The starting design is a 119-residue nanobody (VHH) directed at the DNA primase large subunit PriL of Thermoplasma acidophilum.

Target sequence: MILPDRKQILDRELIRRIADTTISGSGHSDGLSEYASIRKAAFAFVESAVLGDQAYSPIENAELAFIVWILAALDENIITARTIIKARDTVEKQLRLVEHYEDLEEFGSRLGIEISVFGEQIGKDHLYRIGVADFATYASRVTGSKYRLSNQIVREGYVYVDEDVMAKVLREAFVSFMFDTLDQIRKEDAIETIKSVLDDLEKIRESYRKAHNVRMIAGKGDASMFPPCMKEIIKNLESGVNVSHMGRLALASFLHKAGYSEDEIVPYFRNAPDFDENITRYQIKHISGEISGTEYTPPKCETMRSNHLCYMDDDPLCHREWMKHPLTYYEVKRRNRKIR

Starting nanobody: QLQLQESGPGLVKPSETLSLTCTVSGGSISSGGYYWGWIRQPPGKGLEWIGHIYYSGRTYYKPSLENRVTISVDTSKNQFSLKLSSVTAADTAVYYCARETYLGSFDYRGQGTLVTVSS

This is the structural model for those sequences.
């Protein structure tokens, strides 16, 4: 399990040794092959994050340390965000697999979070105790009513939670730890420290640019294949009816994931009563991760319903129990067209 | 319930410095993974990102503005501020302060304050 260690991450001499290690050493000698393995795994993790690979990629503390220095040297908001999100998701999975509660408590301690395993019977699944201040800080970052303080068991300054809530709170604290630690490394110092691998940094930039220039064929279909929720948003925009911010976000992110370019998405908003082309293009760039580093996915059907954006009517595909996402609807419609 | 409120003069003379303060309430400005930013909207134009600051004091500015912009933070007052030097009529806009998430969105934004650059 990752046990965050800021002192190790900020150890510039250790990072320089990892960067400077040659692969040409024959056999194992006193950490040369170990450092080369750490460096290779760190670059692979960053590249997989850039390419959007969702596969679980376990890493250890030394690899995490080198990843932070790669991010500091690159100084690209998009690459940083994608990589920290992948590390966050890796940590969340590790937290759900913890066998020894002492490791969980140590993890919390290293993040400055008051957490303990509470073996008493509050509820069968409420085995974890988090300080109210820490819960309030980090749970606010997690979407969903389940994570609101008002929906928790609270006693004497502590919040009692299940494994899901515990993992989500701690992963958000890990994100704060990563950004706080990265903030302490100046770009110039990172470039100097890992200067022997700057060519590999440029390969990461190239991989990102290549991955984000592919769109047209895989995502293009006609609007008849869109889910009813997206068709209704489009209809409202075309007729000049006001569409909520969430409705606009849902449509823009859906079209982006369906393979539409910025130039192809903008026209969908042109008839909105408050249309501004510059604002619309900025919002689309934001959704695509061009500005933020985070690619937005349209909300799941449950979220669309809770925001009054679901227009499933008597659509037979929307009523299937397994239909939970507007993108799934679109994919099924595209496949079903091919069946005939 | 995080709230952000802009304050500062609504009228600034050309060549002077525009100065605004954002007061954060209902939450702490010392929040790892968040950036505190300034955005503006000139009349009839789109939103323009000016820059943001991490609570440690580290700043990031739009390149075209970086020579004129200073963003600062005072964690003890739960505030951050904007200074934009050598203003012209082109700097007339509604100015917003906002919190930027690590996911890249602005999840809280102030009401906005109009700043007019005029003789």
């Amino acid at each position: 399990m990752i046990l965050p260690d800021r002192k190790q991450i900020l150890d510039r001499e250790l990072i320089r040794r990892i960067a400077d290690t040659t692969i040409s050493g024959s056999g194992h000698s006193d950490g040369l092959s170990e450092y080369a393995s750490i460096r290779k795994a760190a670059f692979a993790f960053v590249e997989s994050a850039v390419l959007g690979d969702q596969a679980y990629s376990p890493i250890e503390n030394a690899e995490l340390a080198f990843i932070v220095w790669i991010l500091a040297a690159l100084d690209e908001n998009i690459i940083t965000a994608r990589t920290i999100i992948k590390a966050r998701d890796t940590v969340e999975k590790q937290l759900r697999l913890v066998e020894h509660y002492e490791d969980l408590e140590e993890f919390g301690s290293r993040l400055g979070i008051e957490i303990s395993v509470f073996g008493e019977q509050i509820g069968k699944d409420h085995l974890y105790r988090i300080g109210v201040a820490d819960f309030a800080t980090y749970a606010s970052r997690v979407t969903g009513s389940k994570y609101r303080l008002s929906n928790q068991i609270v006693r004497e300054g502590y919040v009692y939670v299940d494994e899901d809530v515990m993992a989500k709170v701690l992963r958000e604290a890990f994100v704060s730890f990563m950004f706080d630690t990265l903030d302490q490394i100046r770009k110039e110092d990172a470039i100097e420290t890992i200067k022997s691998v700057l060519d590999d940094l440029e390969k990461i930039r190239e991989s990102y640019r290549k991955a984000h220039n592919v769109r047209m064929i895989a995502g293009k279909g006609d609007a008849s294949m869109f889910p009813p929720c997206m068709k209704e948003i489009i209809k409202n925009l075309e007729s000049g009816v006001n569409v909520s911010h969430m409705g606009r976000l849902a449509l823009a992110s859906f079209l982006h994931k369906a393979g539409y370019s910025e130039d192809e998405i903008v026209p969908y908003f042109r008839n909105a009563p408050d249309f501004d082309e510059n604002i619309t293009r900025y919002q689309i760039k934001h959704i695509s991760g061009e500005i933020s580093g985070t690619e937005y996915t349209p909300p799941k059907c449950e979220t669309m319903r809770s925001n009054h954006l679901c227009y499933m009517d008597d659509d037979p595909l929307c009523h299937r129990e397994w239909m939970k996402h507007p993108l799934t609807y679109y994919e099924v419609k595209r496949r079903n067209r091919k069946i005939r | 319930q995080l709230q952000l409120q802009e304050s500062g003069p609504g009228l600034v003379k050309p060549s002077e410095t525009l100065s605004l303060t954002c007061t954060v309430s209902g939450g702490s400005i010392s929040s790892g993974g968040y950036y505190w930013g300034w955005i503006r909207q000139p009349p009839g134009k789109g939103l323009e990102w000016i820059g943001h600051i991490y609570y440690s004091g580290r700043t990031y500015y739009k390149p075209s503005l970086e020579n004129r912009v200073t963003i600062s933070v005072d964690t003890s007052k739960n505030q951050f501020s904007l200074k934009l030097s050598s203003v012209t009529a082109a700097d007339t806009a509604v100015y917003y302060c906002a919190r930027e998430t690590y996911l890249g969105s602005f999840d809280y934004r102030g009401q906005g304050t109009l700043v007019t650059v005029s003789s």

All structures here are computed, and each verdict rests on a predicted interface rather than a measured affinity. Numbering is sequential along each chain, not by an antibody scheme.

The nanobody's CDR2 hydrogen-bonds to target Asp180 through Tyr54 and Tyr55, and to target Asp183 through Ser56. Binder Tyr35, Tyr54 and Tyr102 gather around target Phe179. CDR1 meets target Arg141, while Tyr102 and Leu103 of CDR3 rest against target Ile85. Each trial mutates the parent, the best design so far, and is compared with it.

## Trial 1

What follows from p.Tyr60Trp in CDR2 with p.Lys62Asn in the framework?

Prediction: Stability is essentially unchanged, and the parent stays. Binder position 60 trades a glancing contact with target Asp75 for one with Asn77, and binder Asn62 only grazes target Arg270. The pose shifts, and new framework contacts may offset those lost by binder Arg58 and Leu103.

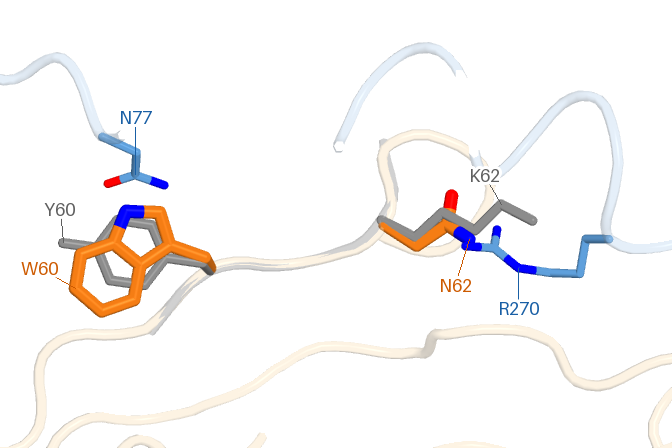
Mutations p.Tyr60Trp and p.Lys62Asn, old side chains gray and new ones orange, with target Asn77 and Arg270 in blue. Each close-up shows one of several predicted models, with close polar atoms joined by dashes; the text follows the consensus of the predictions, so the two can differ.

## Trial 2

What if p.Lys62Asn accompanies p.His52Tyr in CDR2?

Prediction: The pair is predicted to destabilize the complex greatly and is dropped. Neither original residue has a lasting target contact, and the mutant cannot be placed reliably, so contacts offer no explanation.

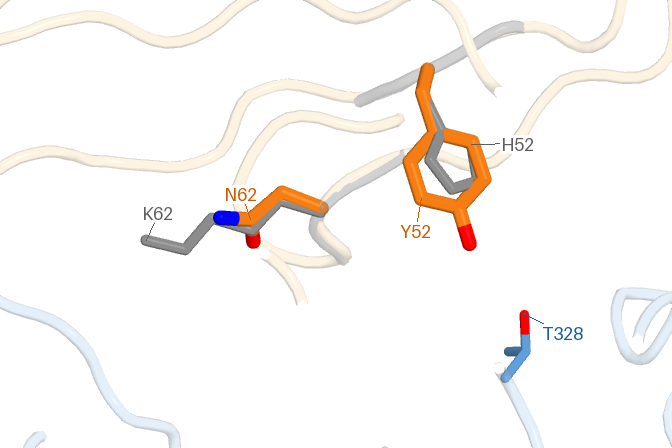
Mutations p.His52Tyr and p.Lys62Asn with target Thr328.

## Trial 3

How do p.Tyr55His and p.Tyr60Arg in CDR2 fare with p.Ser105Tyr in CDR3?

Prediction: The complex is about as stable as before, so none is kept. Binder His55 retains the hydrogen bond to target Asp180, and binder Arg60 forms a salt bridge with target Asp75. Binder Tyr105 lies along target Asn271 to Phe275, whereas serine had no regular partner. These added contacts, in a shifted pose, bring no net gain.

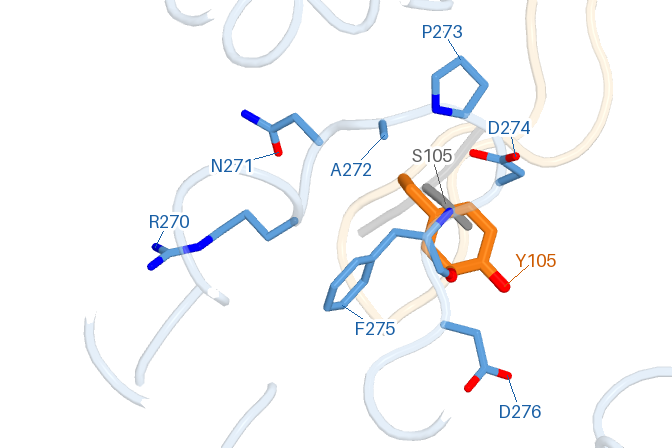
Mutation p.Ser105Tyr with target Arg270 through Asp276.

## Trial 4

What does p.Arg58Tyr in CDR2 do alongside p.Lys62Asn?

Prediction: A large destabilization is expected, and the parent stands. Binder Arg58 hydrogen-bonds to the target backbone at Asp183 and Ile185, which tyrosine may be unable to copy. The mutant has no dependable pose in which to check this.

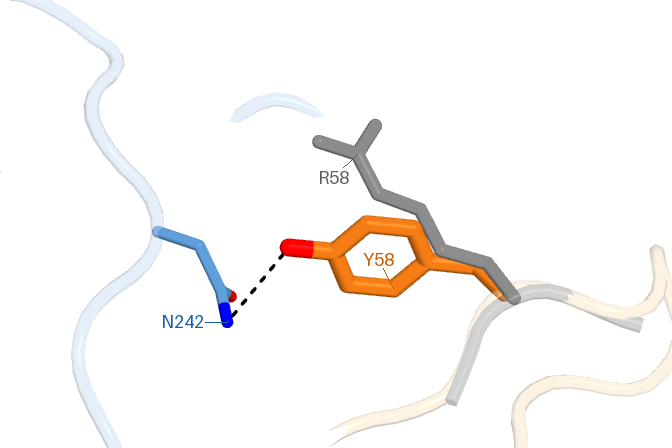
Mutation p.Arg58Tyr with target Asn242.

## Trial 5

What happens when p.Lys62Asn is paired with p.Ser105Asp?

Prediction: Modelled stability hardly moves, and neither is retained. Binder position 105, previously free, now puts a negative charge near target Asp274. In the shifted pose, new hydrogen bonds from binder Tyr34 to target Thr137 and Ser140 may compensate.

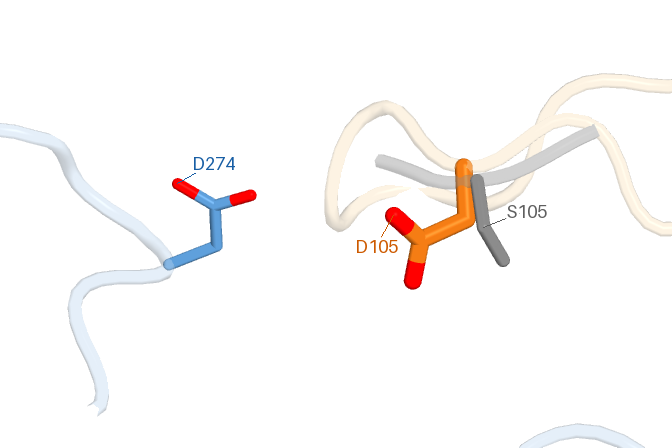
Mutation p.Ser105Asp with target Asp274.

## Trial 6

What is the effect of p.Tyr60Arg, p.Lys62Asn and p.Ser105His together?

Prediction: They are predicted to stabilize the complex, and all three enter the parent. Where binder Tyr60 only brushed target Asp75, arginine makes a salt bridge to it and a hydrogen bond to target Asn77. Binder positions 62 and 105 remain unengaged. Charge pairing is a plausible cause, but the pose also shifts, and the same bridge brought no net gain in trial 3.

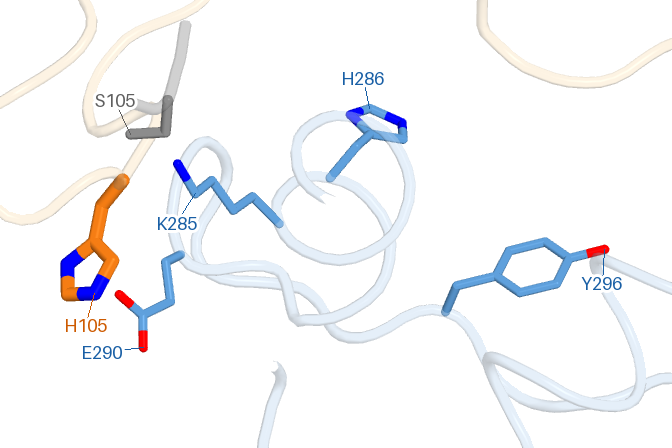
Mutation p.Ser105His with target Lys285, His286, Glu290 and Tyr296.

## Trial 7

How does this parent respond to p.His52Lys?

Prediction: No appreciable change results, so histidine stays. Unlike histidine, the lysine just reaches target Asn77. The pose shifts, gaining framework contacts with target Ile279 and Tyr282 while losing some in CDR1 and CDR2, apparently an even trade.

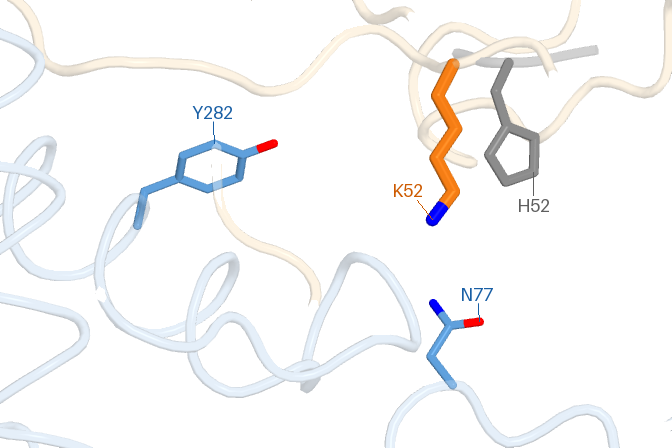
Mutation p.His52Lys with target Asn77 and Tyr282.

## Trial 8

What comes of the reversion p.His105Ser?

Prediction: It is predicted to stabilize the complex slightly and is carried forward. Neither residue holds a target contact, so the contacts leave the gain unexplained. Binder His105 was evidently unnecessary for the improvement in trial 6.

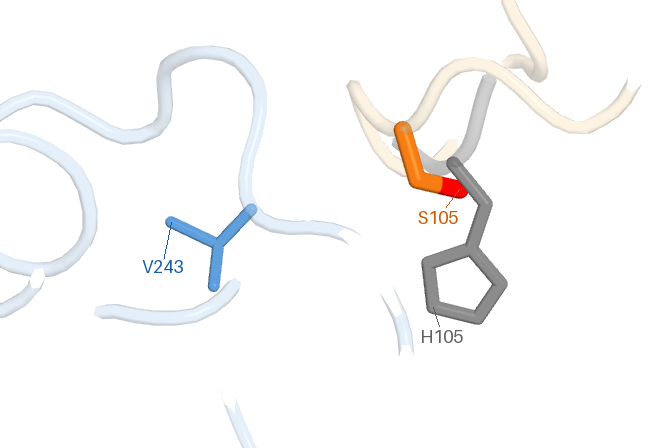
Mutation p.His105Ser with target Val243.

## Trial 9

What about p.Ser31Tyr in CDR1 with p.Tyr54Trp and p.Ser56Asn in CDR2?

Prediction: This set is expected to destabilize the complex severely and is discarded. In the parent, binder Ser31 skims target Arg141, binder Tyr54 meets target Phe179, Asp180 and Asp183, and binder Ser56 hydrogen-bonds to that last aspartate. Three larger side chains may crowd this patch, but no trustworthy pose emerges and no single mutation can be blamed.

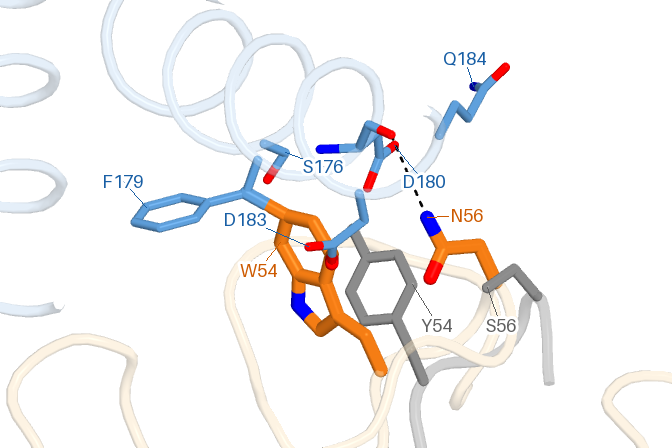
Mutations p.Tyr54Trp and p.Ser56Asn with target Ser176, Phe179, Asp180, Asp183 and Gln184.

## Trial 10

How do p.Ser105Tyr and p.Tyr108His, both in CDR3, affect the complex?

Prediction: They probably destabilize it and are not adopted. Binder Tyr105 gains a contact with target Tyr296, while binder position 108 remains free. The pose shifts, separating binder Arg58 from target Asp183 and binder Leu103 from target Ile85, which may outweigh the gains.

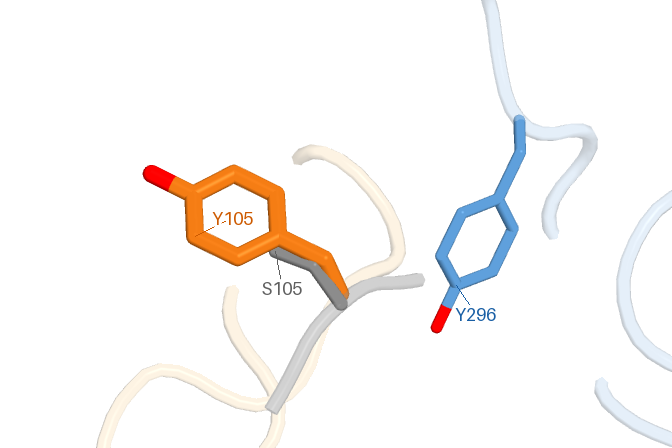
Mutation p.Ser105Tyr with target Tyr296.

## Trial 11

What results from one mutation in each CDR: p.Gly32Asn, p.Arg58His and p.Phe106His?

Prediction: The complex is predicted to be destabilized, so the parent remains. The binder backbone at position 32 leaves target Arg141 and Ser176 for Arg82. Binder His58 still reaches target Asp183, but binder position 106 moves from target Asn242 to Asn336. This different pose suggests that the trio suits the original seating poorly.

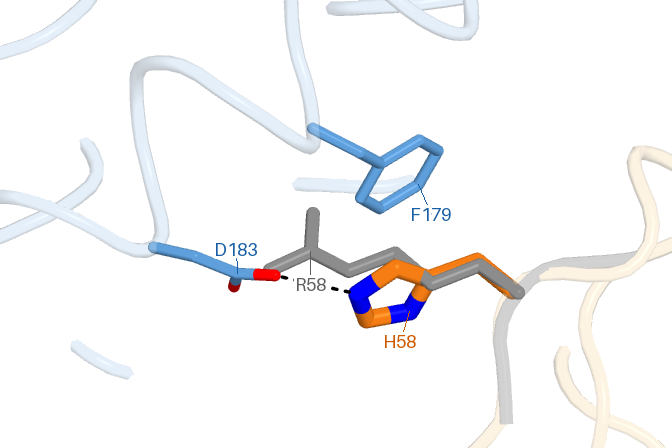
Mutation p.Arg58His with target Phe179 and Asp183.

## Trial 12

What if p.Tyr55His, p.Asn62Glu, p.Ser105Trp and p.Tyr108His are combined?

Prediction: A slight stabilization is computed, and all four pass into the parent. Unlike serine, binder Trp105 nestles against target Arg248, Leu249, Ala252, Gln283 and Ile287, a partly hydrophobic helical surface suited to a broad ring. Binder His55 keeps the hydrogen bond to target Asp180, and binder positions 62 and 108 stay free. The shifted pose brings the framework onto target Asn278 and Ile279 but costs CDR3 contacts with target Ile85 and Arg88, perhaps limiting the gain.

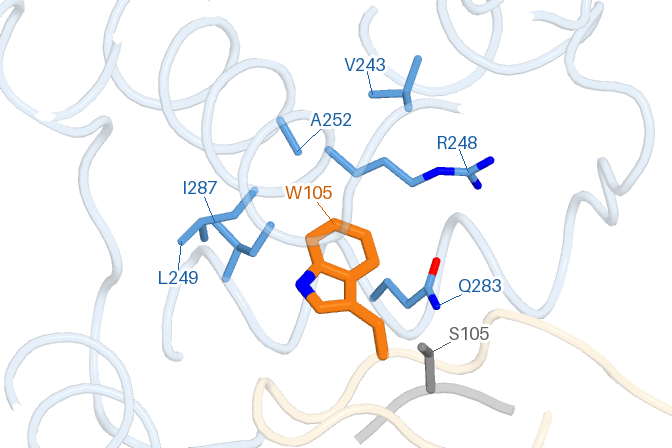
Mutation p.Ser105Trp with target Val243, Arg248, Leu249, Ala252, Gln283 and Ile287.

## Trial 13

What does p.His108Ser do alone?

Prediction: Serine is predicted to stabilize the complex a little and is kept. Neither side chain engages the target, so the effect is presumably indirect. Binder Arg58 gains a contact with target Arg186 while CDR3 loses some packing, leaving no clear explanation.

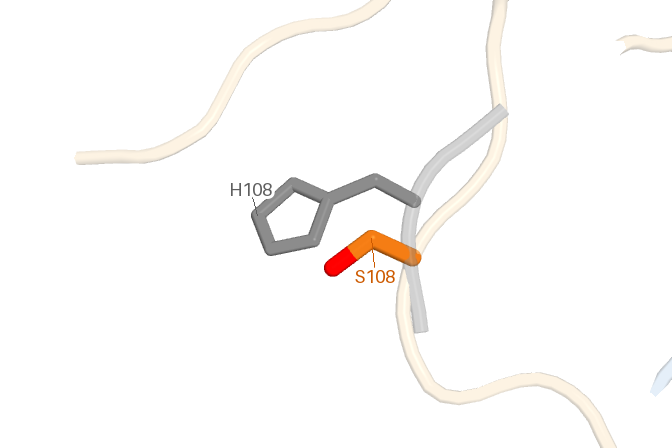
Mutation p.His108Ser, with no target residue near enough to draw.

## Trial 14

How does the parent take p.Glu62Asn with p.Gly104Ser and p.Ser108Pro in CDR3?

Prediction: The three are expected to destabilize the complex and are set aside. Binder Gly104 only grazed target His286, whereas serine hydrogen-bonds to target His245 and, through its backbone, Gln283. Binder positions 62 and 108 stay unengaged, but some framework packing against target Asn278 and Ile279 disappears. Removing glycine and adding proline both restrict the backbone, which may cost more than the new bonds return.

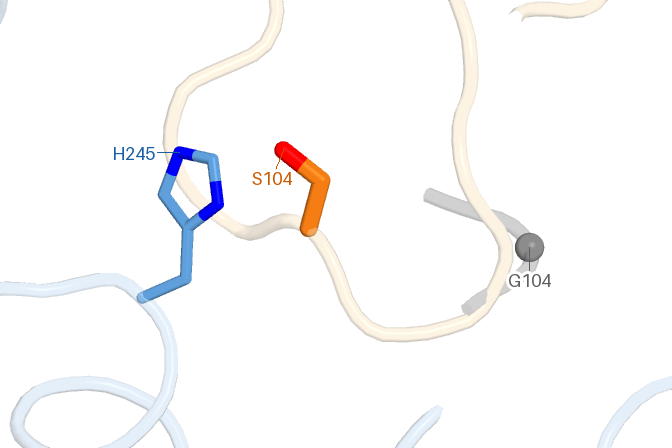
Mutation p.Gly104Ser with target His245.

## Trial 15

What follows from p.Glu62Lys with p.Leu103Met in CDR3?

Prediction: The pair is predicted to stabilize the complex, and both are kept. Like leucine, binder Met103 touches target Ala81, Leu249 and Tyr296, but it gives up target Ile78 and His286 and gains His245. Binder Tyr102 gains packing with target Ile85 and Val175, and binder Phe106 with target Ile279. Flexible methionine may let its neighbours settle, although a charge effect from binder Lys62, still without a partner, cannot be excluded.

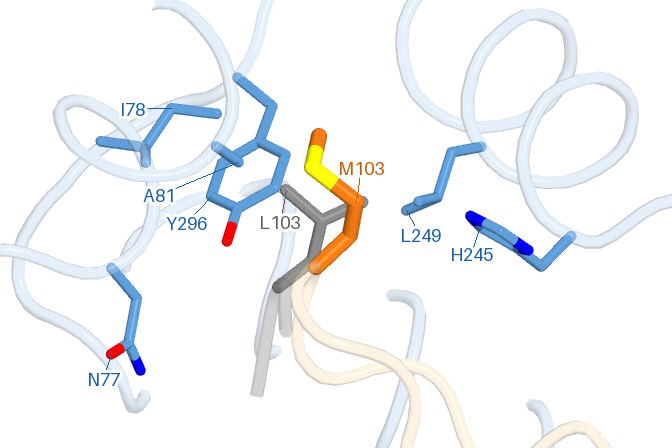
Mutation p.Leu103Met with target Asn77, Ile78, Ala81, His245, Leu249 and Tyr296.

## The resulting design

The best design overall comes from trial 15: QLQLQESGPGLVKPSETLSLTCTVSGGSISSGGYYWGWIRQPPGKGLEWIGHIYHSGRTRYKPSLENRVTISVDTSKNQFSLKLSSVTAADTAVYYCARETYMGWFDSRGQGTLVTVSS

It differs from the start by p.Tyr55His, p.Tyr60Arg, p.Leu103Met, p.Ser105Trp and p.Tyr108Ser. Together these are predicted to stabilize the complex greatly, with a confidently modelled interface.

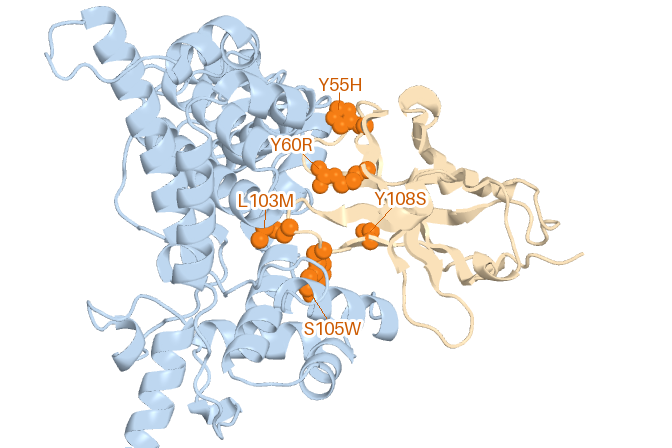
The whole final complex, target pale blue and binder pale orange, with side chains that differ from the start as orange spheres.

## What PriL wants from a binder

The predictions favor a CDR2 that complements the target's acidic residues: hydrogen-bonding rings at binder positions 54 and 55 for target Asp180, serine at 56 and arginine at 58 for target Asp183, and arginine at 60 for target Asp75.

In CDR3 they favor large hydrophobic side chains. Binder Tyr102 covers target Ile85, Val175 and Phe179, binder Met103 and Trp105 share target His245 and Leu249, and binder Phe106 joins the framework against target Ile279 and Tyr282. Serine is slightly preferred to histidine at binder position 108, despite making no lasting contact.

They disfavor the combinations that put tyrosine at binder position 52, replace Arg58, enlarge positions 31, 54 and 56 together, or remove Gly32 or Gly104, although none of these changes is tested alone. Extra contacts are not enough in themselves, especially when established ones are lost in exchange.